# Shaping a nanobody against a DUF1653 protein

The site on this DUF1653 domain-containing protein poses a problem of mixed chemistry. Glutamates on a helix lie close to a phenylalanine and to valines on nearby strands, so a binder has to accommodate charged groups that favor water alongside nonpolar groups that avoid it.

Target sequence: MTEQEAERIATHRHYKGGLYRVIGVARHSETEERLVVYEQLWPKERSLWVRPEAMFEETLADGTPRFRKLAD

Starting nanobody: EVQLLESGGGLVQPGGSLRLSCAASGFTLSSYAMSWVRQAPGKGPEWVSGIGTIGGSTYYAASVKGRFTISRDNSKNTLYLQMNSLRAEDTAVYYCARGFSVGHPKALNPRGQGTLVTVSS

Predicted structure:
Amino acid sequence: MTEQEAERIATHRHYKGGLYRVIGVARHSETEERLVVYEQLWPKERSLWVRPEAMFEETLADGTPRFRKLAD
Amino acid sequence: EVQLLESGGGLVQPGGSLRLSCAASGFTLSSYAMSWVRQAPGKGPEWVSGIGTIGGSTYYAASVKGRFTISRDNSKNTLYLQMNSLRAEDTAVYYCARGFSVGHPKALNPRGQGTLVTVSS
């Protein structure tokens, strides 16, 4: 998809510039760890990913959020 | 300009409660993970609690879990920390910060002047 198409549905921007849409938070069935389920939109092909919630929400050492929530 | 203004600190007896506030300006609070960090006299900064950008998820240091509750009111652009069952070891200057980093509290900027909480009989 184009960047403009991705911007219309994206919920977050990755610190390297990519656009993503968070679908929700799941719990790992065996460990109960909370995992963010999110979709990579642009610039790479659309794909579905999970990441531990704390890692998704982390701030990098320079103060930049790993994923910044876009304005509503 | 990004500004954070902490308030609500004071002197309280052990077992008491306080509610801290952090008024944010210059940015939309809901767009960032937010944290409370505290610094006791002669100690380094300690991450206390955080709130994420997704679904209102909250995080706590083991030392405060079950006693402290982080929340925010996006309509007032304000972050809160409800502190219950306070102990002498909770005495510190409390700062709110933009960001979430349990292992690297010094990476959390900006911070305001802080608000002093003193727990003493």

All structures and binding changes here are computational predictions, not observations. Residues are numbered sequentially along each chain, without an antibody numbering scheme. Each mutant is made from, and compared with, the working design, meaning the best one so far.

## The CDR1 edge and the CDR2 loop

Against the target, S30->V makes for an unchanged binder in the prediction. Binder S30, in CDR1, only grazes target K69, and valine finds no lasting contact. There seems to be little to lose at this edge, and serine stays.

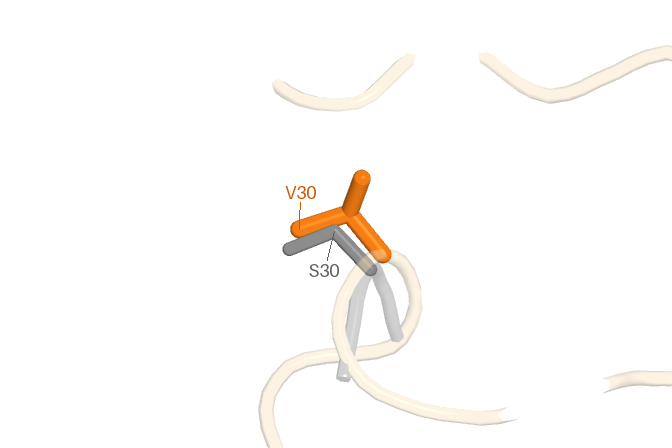
S30->V, with the old binder laid onto the new pose, the old side chain gray and the new one orange; target residues, blue in close-ups, are too distant to be drawn. These views use one predicted model apiece and draw its polar contacts as dashes; the text goes by what most predictions agree on, which may be fewer bonds.

Versus the working design, I54->T is predicted to bind worse. In CDR2, binder I54 rests against target V22, V36 and F56, while its backbone hydrogen-bonds to target E57. The mutant has no reliable pose, but a smaller, more polar threonine probably covers this hydrophobic patch less well.

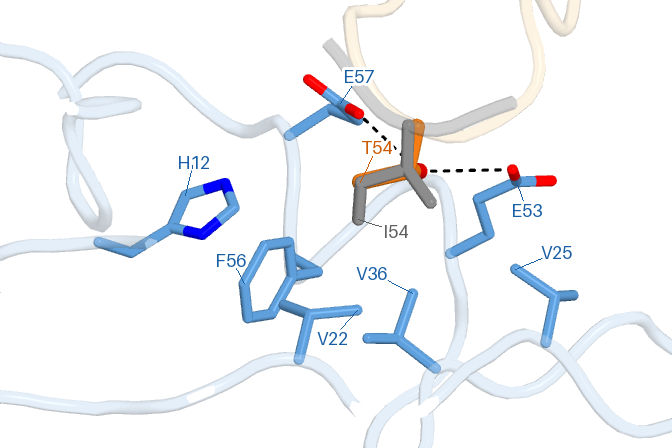
I54->T with target H12, V22, V25, V36, E53, F56 and E57.

The short version for S30->Y: likely no change. Tyrosine lies against target K69 and hydrogen-bonds to it, where serine hardly reaches. An exposed lysine is already well served by water, which may be why the new bond earns nothing. The edit is set aside.

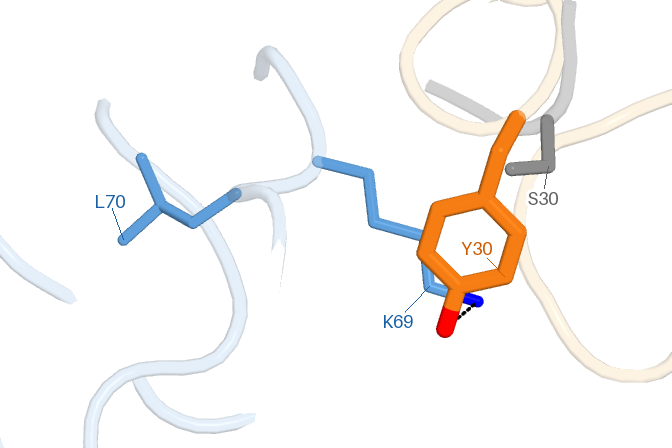
S30->Y with target K69 and L70.

I54->S makes for a worse predicted binder. Serine lacks the branched hydrocarbon that meets target V22, V36 and F56, and the mutant cannot be placed with confidence. As with threonine, lost nonpolar surface is the likely cause.

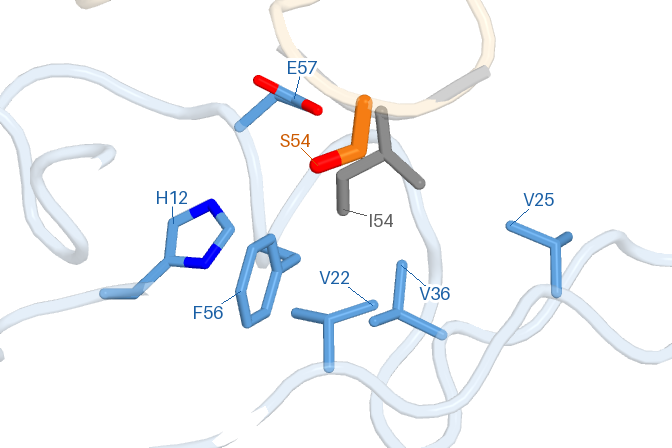
I54->S with target H12, V22, V25, V36, F56 and E57.

Compared with the working design, A33->K is expected to bind worse. Binder A33, in CDR1, lightly touches target E57, and the lysine's contacts are uncertain. Although opposite charges attract, a long side chain may simply not fit where a methyl group sits.

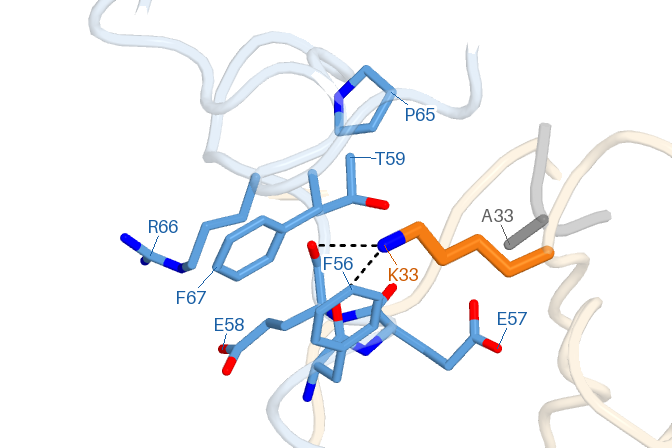
A33->K with target F56, E57, E58, T59, P65, R66 and F67.

For S31->G + I54->R, the short version is likely worse binding. Binder S31 brushes target R68 and K69, while binder I54 covers the hydrophobic patch. No dependable pose emerges. Putting a charge against valines and phenylalanine is plausibly costly, but glycine could also loosen CDR1, and the two effects cannot be separated.

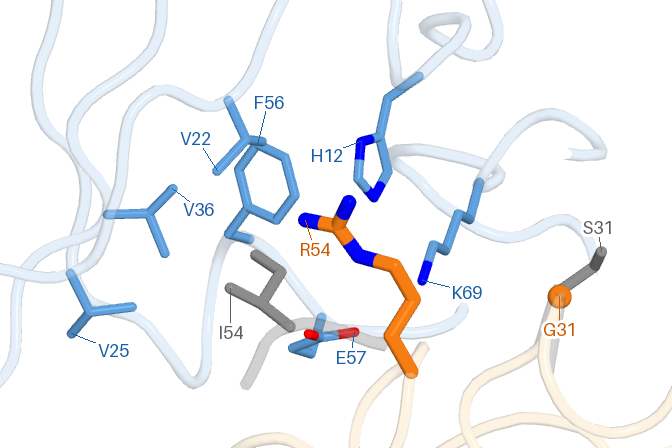
S31->G + I54->R laid onto the earlier design's pose, with target residues including V22, V36, F56 and K69.

S30->W leaves the binder about as good as before in the model. Tryptophan lies against target K69 and D72, reaching well beyond serine. Valine, tyrosine and tryptophan all rank alike here, which suggests that this position contributes little. The starting nanobody remains the working design.

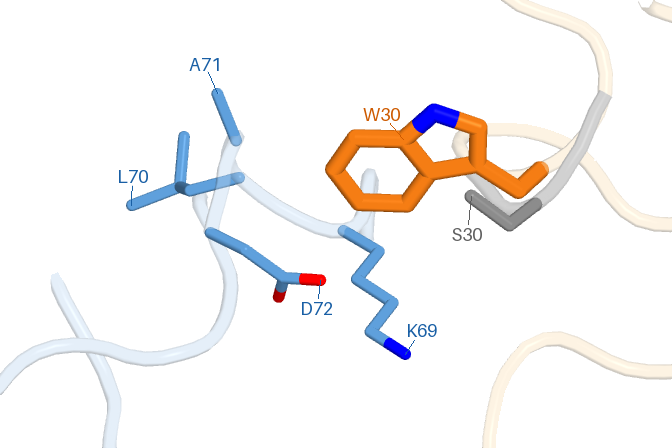
S30->W with target K69, L70, A71 and D72.

## Facing the target helix and the loop beyond it

Versus the working design, Y59->L + G99->E is predicted to bind worse. Binder Y59, in CDR2, leans on target E53 and hydrogen-bonds to it, while binder G99, in CDR3, just reaches target T59. The new contacts are unresolved. Leucine has no hydroxyl for that bond, and glutamate brings bulk and negative charge toward an acidic surface, so either could be responsible.

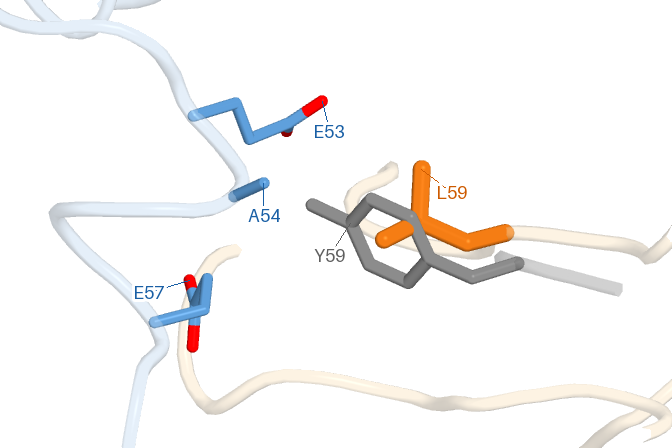
The Y59->L edit with target E53, A54 and E57.

The short version for G52->N + F100->R: likely worse binding. Binder G52, in CDR2, grazes target E57. In CDR3, binder F100 lies on target A54 and E57 and uses its backbone to hydrogen-bond with target T59. Arginine may replace the ring's packing poorly, or asparagine may suit its position badly, but there is no trustworthy pose to settle this.

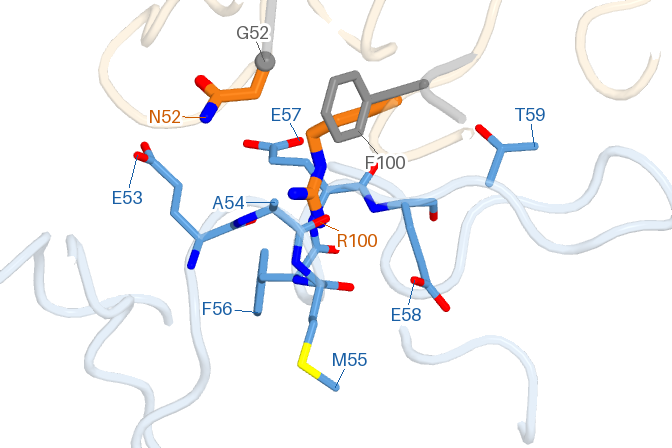
G52->N + F100->R laid onto the earlier design's pose, with target E53 through T59.

Against the target, G52->P + S101->L makes for a worse binder in the calculation. Binder G52 has only its faint contact with target E57, and S101 in CDR3 has no stable partner. These contacts do not explain the loss, and the mutant's placement is uncertain. One possibility is that proline's rigid backbone distorts CDR2.

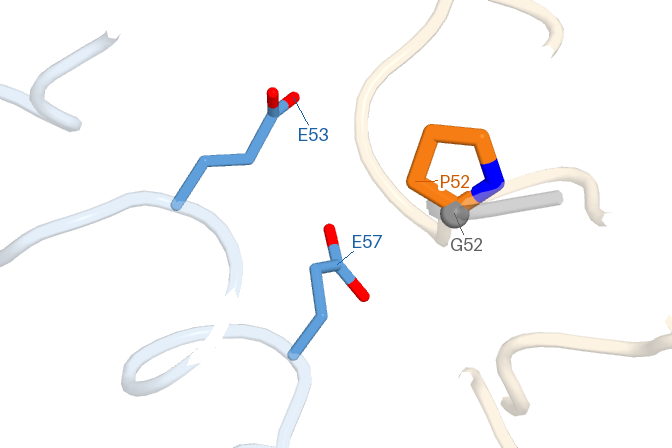
The G52->P edit with target E53 and E57.

Relative to the working design, T53->S is predicted to bind better. Binder T53, in CDR2, hydrogen-bonds to target H12, E57 and K69 and also rests against that lysine. Serine keeps only the side-chain and backbone bonds to E57.

Elsewhere, binder S31 settles against target K69, binder I54 reaches target V25, and the backbone of binder G55 bonds to target E53, although binder Y59 loses its packing on that glutamate. Removing a methyl group may let the loop seat more comfortably, so it pays to look beyond the edited residue. S53 joins the working design.

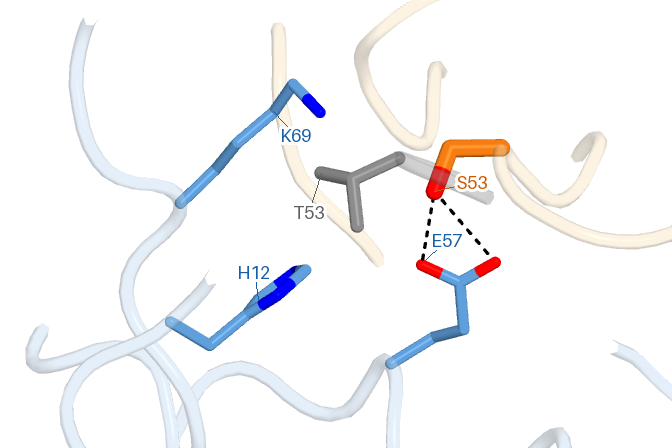
T53->S with target H12, E57 and K69.

In short, S53->R + A107->W likely binds far worse. The pair replaces the serine bonded to target E57 and a CDR3 alanine that sits against target A61. Both new side chains are much larger, so crowding is a reasonable inference, though without a credible pose it cannot be assigned to either site.

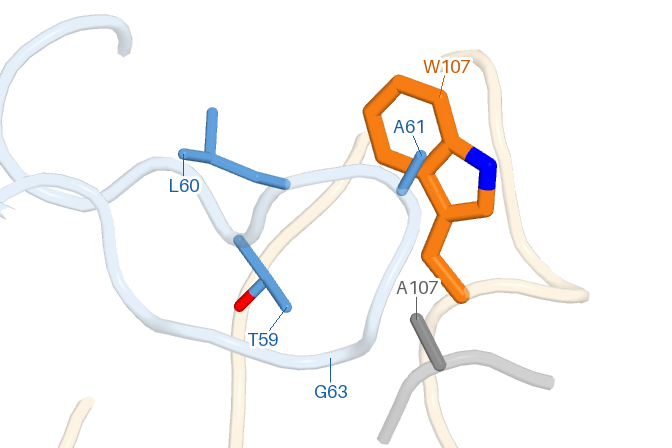
The A107->W edit with target T59, L60, A61 and G63.

S53->T + A107->P makes for a worse predicted binder. The same contacts with target E57 and A61 are at stake, and the mutant's own are unclear. Threonine has already ranked below serine at binder position 53, so its return probably contributes. Whether proline in CDR3 adds a penalty is unknown.

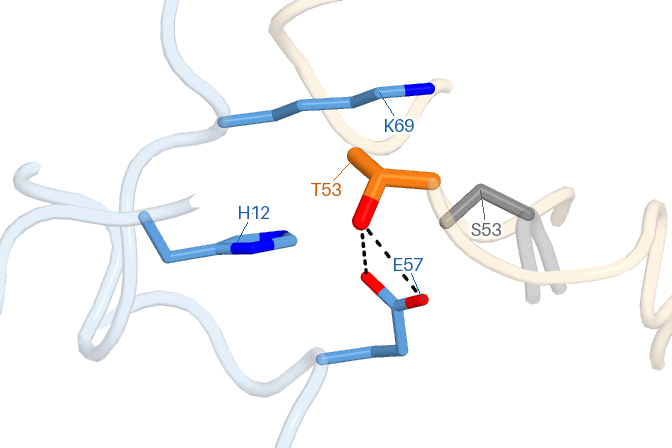
The S53->T edit with target H12, E57 and K69.

## CDR2 across the helix and strands

Versus the working design, G52->L + H104->N is predicted to bind far better. Where glycine scarcely meets target E57, binder L52 lies against both E53 and E57 of the target. In CDR3, binder H104 rests on target A61, which asparagine only skims. Three other contacts disappear: binder G55's backbone bond to target E53, binder Y59's packing on target A54, and binder F100's packing on target E57.

Glutamate has a hydrocarbon stem beneath its charged tip, and leucine may fill a gap over two such stems. That is a plausible source of the gain, but neither edit is tested alone. Both are carried forward.

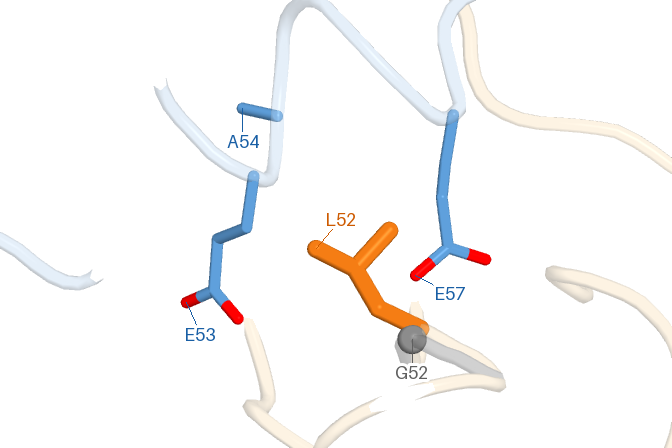
The G52->L edit with target E53, A54 and E57.

The short version for S31->E + I54->M: likely worse binding. Binder E31 sits against target K69 as serine does. Binder M54 keeps most of isoleucine's contacts, trading target V25 for H12. Meanwhile, binder L52 reaches target A54, and the backbones of binder G55 and G56 gain bonds to target E53 as binder Y59 loses its own.

Flexible methionine may fit the patch less snugly than branched isoleucine, or the lost tyrosine bond may matter. A cost from the new glutamate cannot be excluded either, and both edits are dropped.

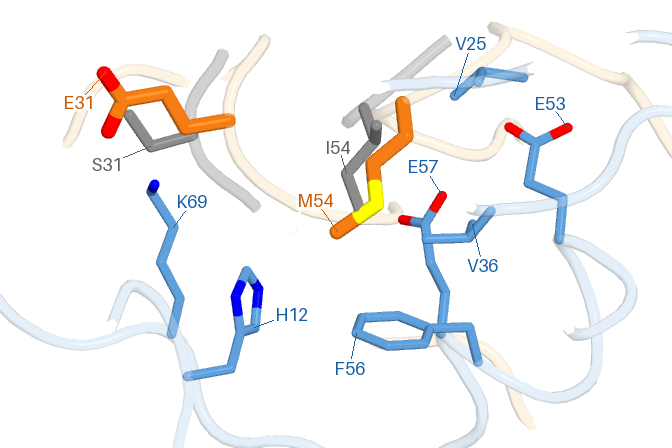
S31->E + I54->M with target H12, V25, V36, E53, F56, E57 and K69.

Against the target, L52->K makes for a far worse binder in the prediction. Leucine's partners are target E53 and E57, yet lysine yields no convincing pose beside these acids. This suggests that the position rewards nonpolar packing, and that a charge here would shed water without finding a well-placed partner. Leucine stays.

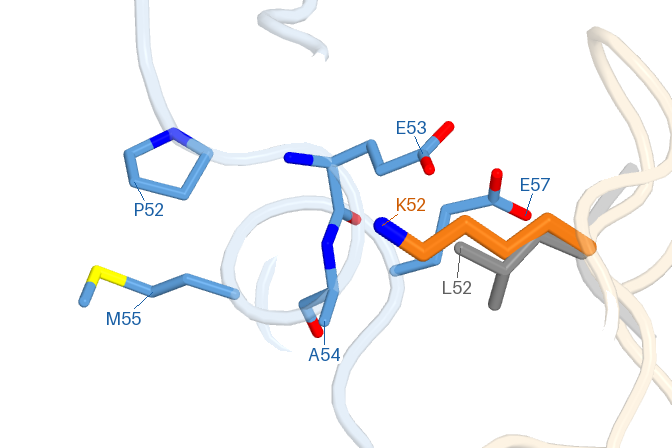
L52->K laid onto the earlier design's pose, with target P52, E53, A54, M55 and E57.

## The interface as a whole

The best design overall carries G52->L + T53->S + H104->N. It is predicted to bind far better than the start, and its interface is modelled with moderate confidence.

Final sequence: EVQLLESGGGLVQPGGSLRLSCAASGFTLSSYAMSWVRQAPGKGPEWVSGILSIGGSTYYAASVKGRFTISRDNSKNTLYLQMNSLRAEDTAVYYCARGFSVGNPKALNPRGQGTLVTVSS

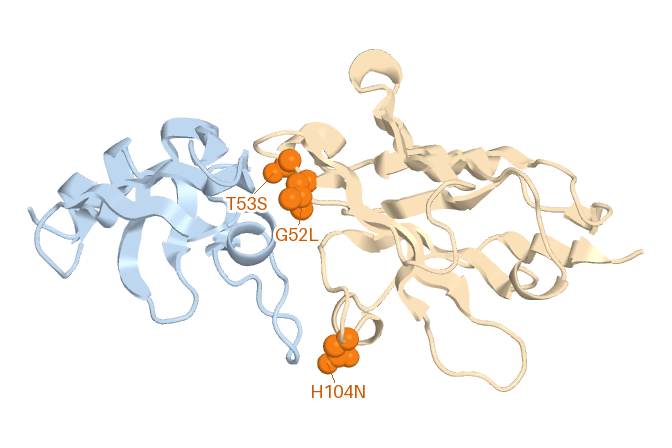
The whole final complex, with the target pale blue, the binder pale orange and the side chains that differ from the start as orange spheres.

The predictions favor an interface centered on the binder's CDR2: leucine at 52 against target E53 and E57, a small serine at 53 bonding to target E57, and isoleucine at 54 over target V22, V25, V36 and F56. The hydroxyl-bearing binder residues S57 and Y59 add hydrogen bonds to target E53.

CDR3 supports this core, with binder F100 on target A54 and backbone-bonded to target T59, binder A107 on target A61, and binder L108 on target T59. Their individual worth is untested, as is that of binder N104. In CDR1, alanine is preferred to lysine at 33, while extra bulk at 30 brings no predicted benefit.

The predictions argue against polar replacements at binder position 54, against enlarging 53 and 107 together, and against adding lysine merely because a target glutamate is near.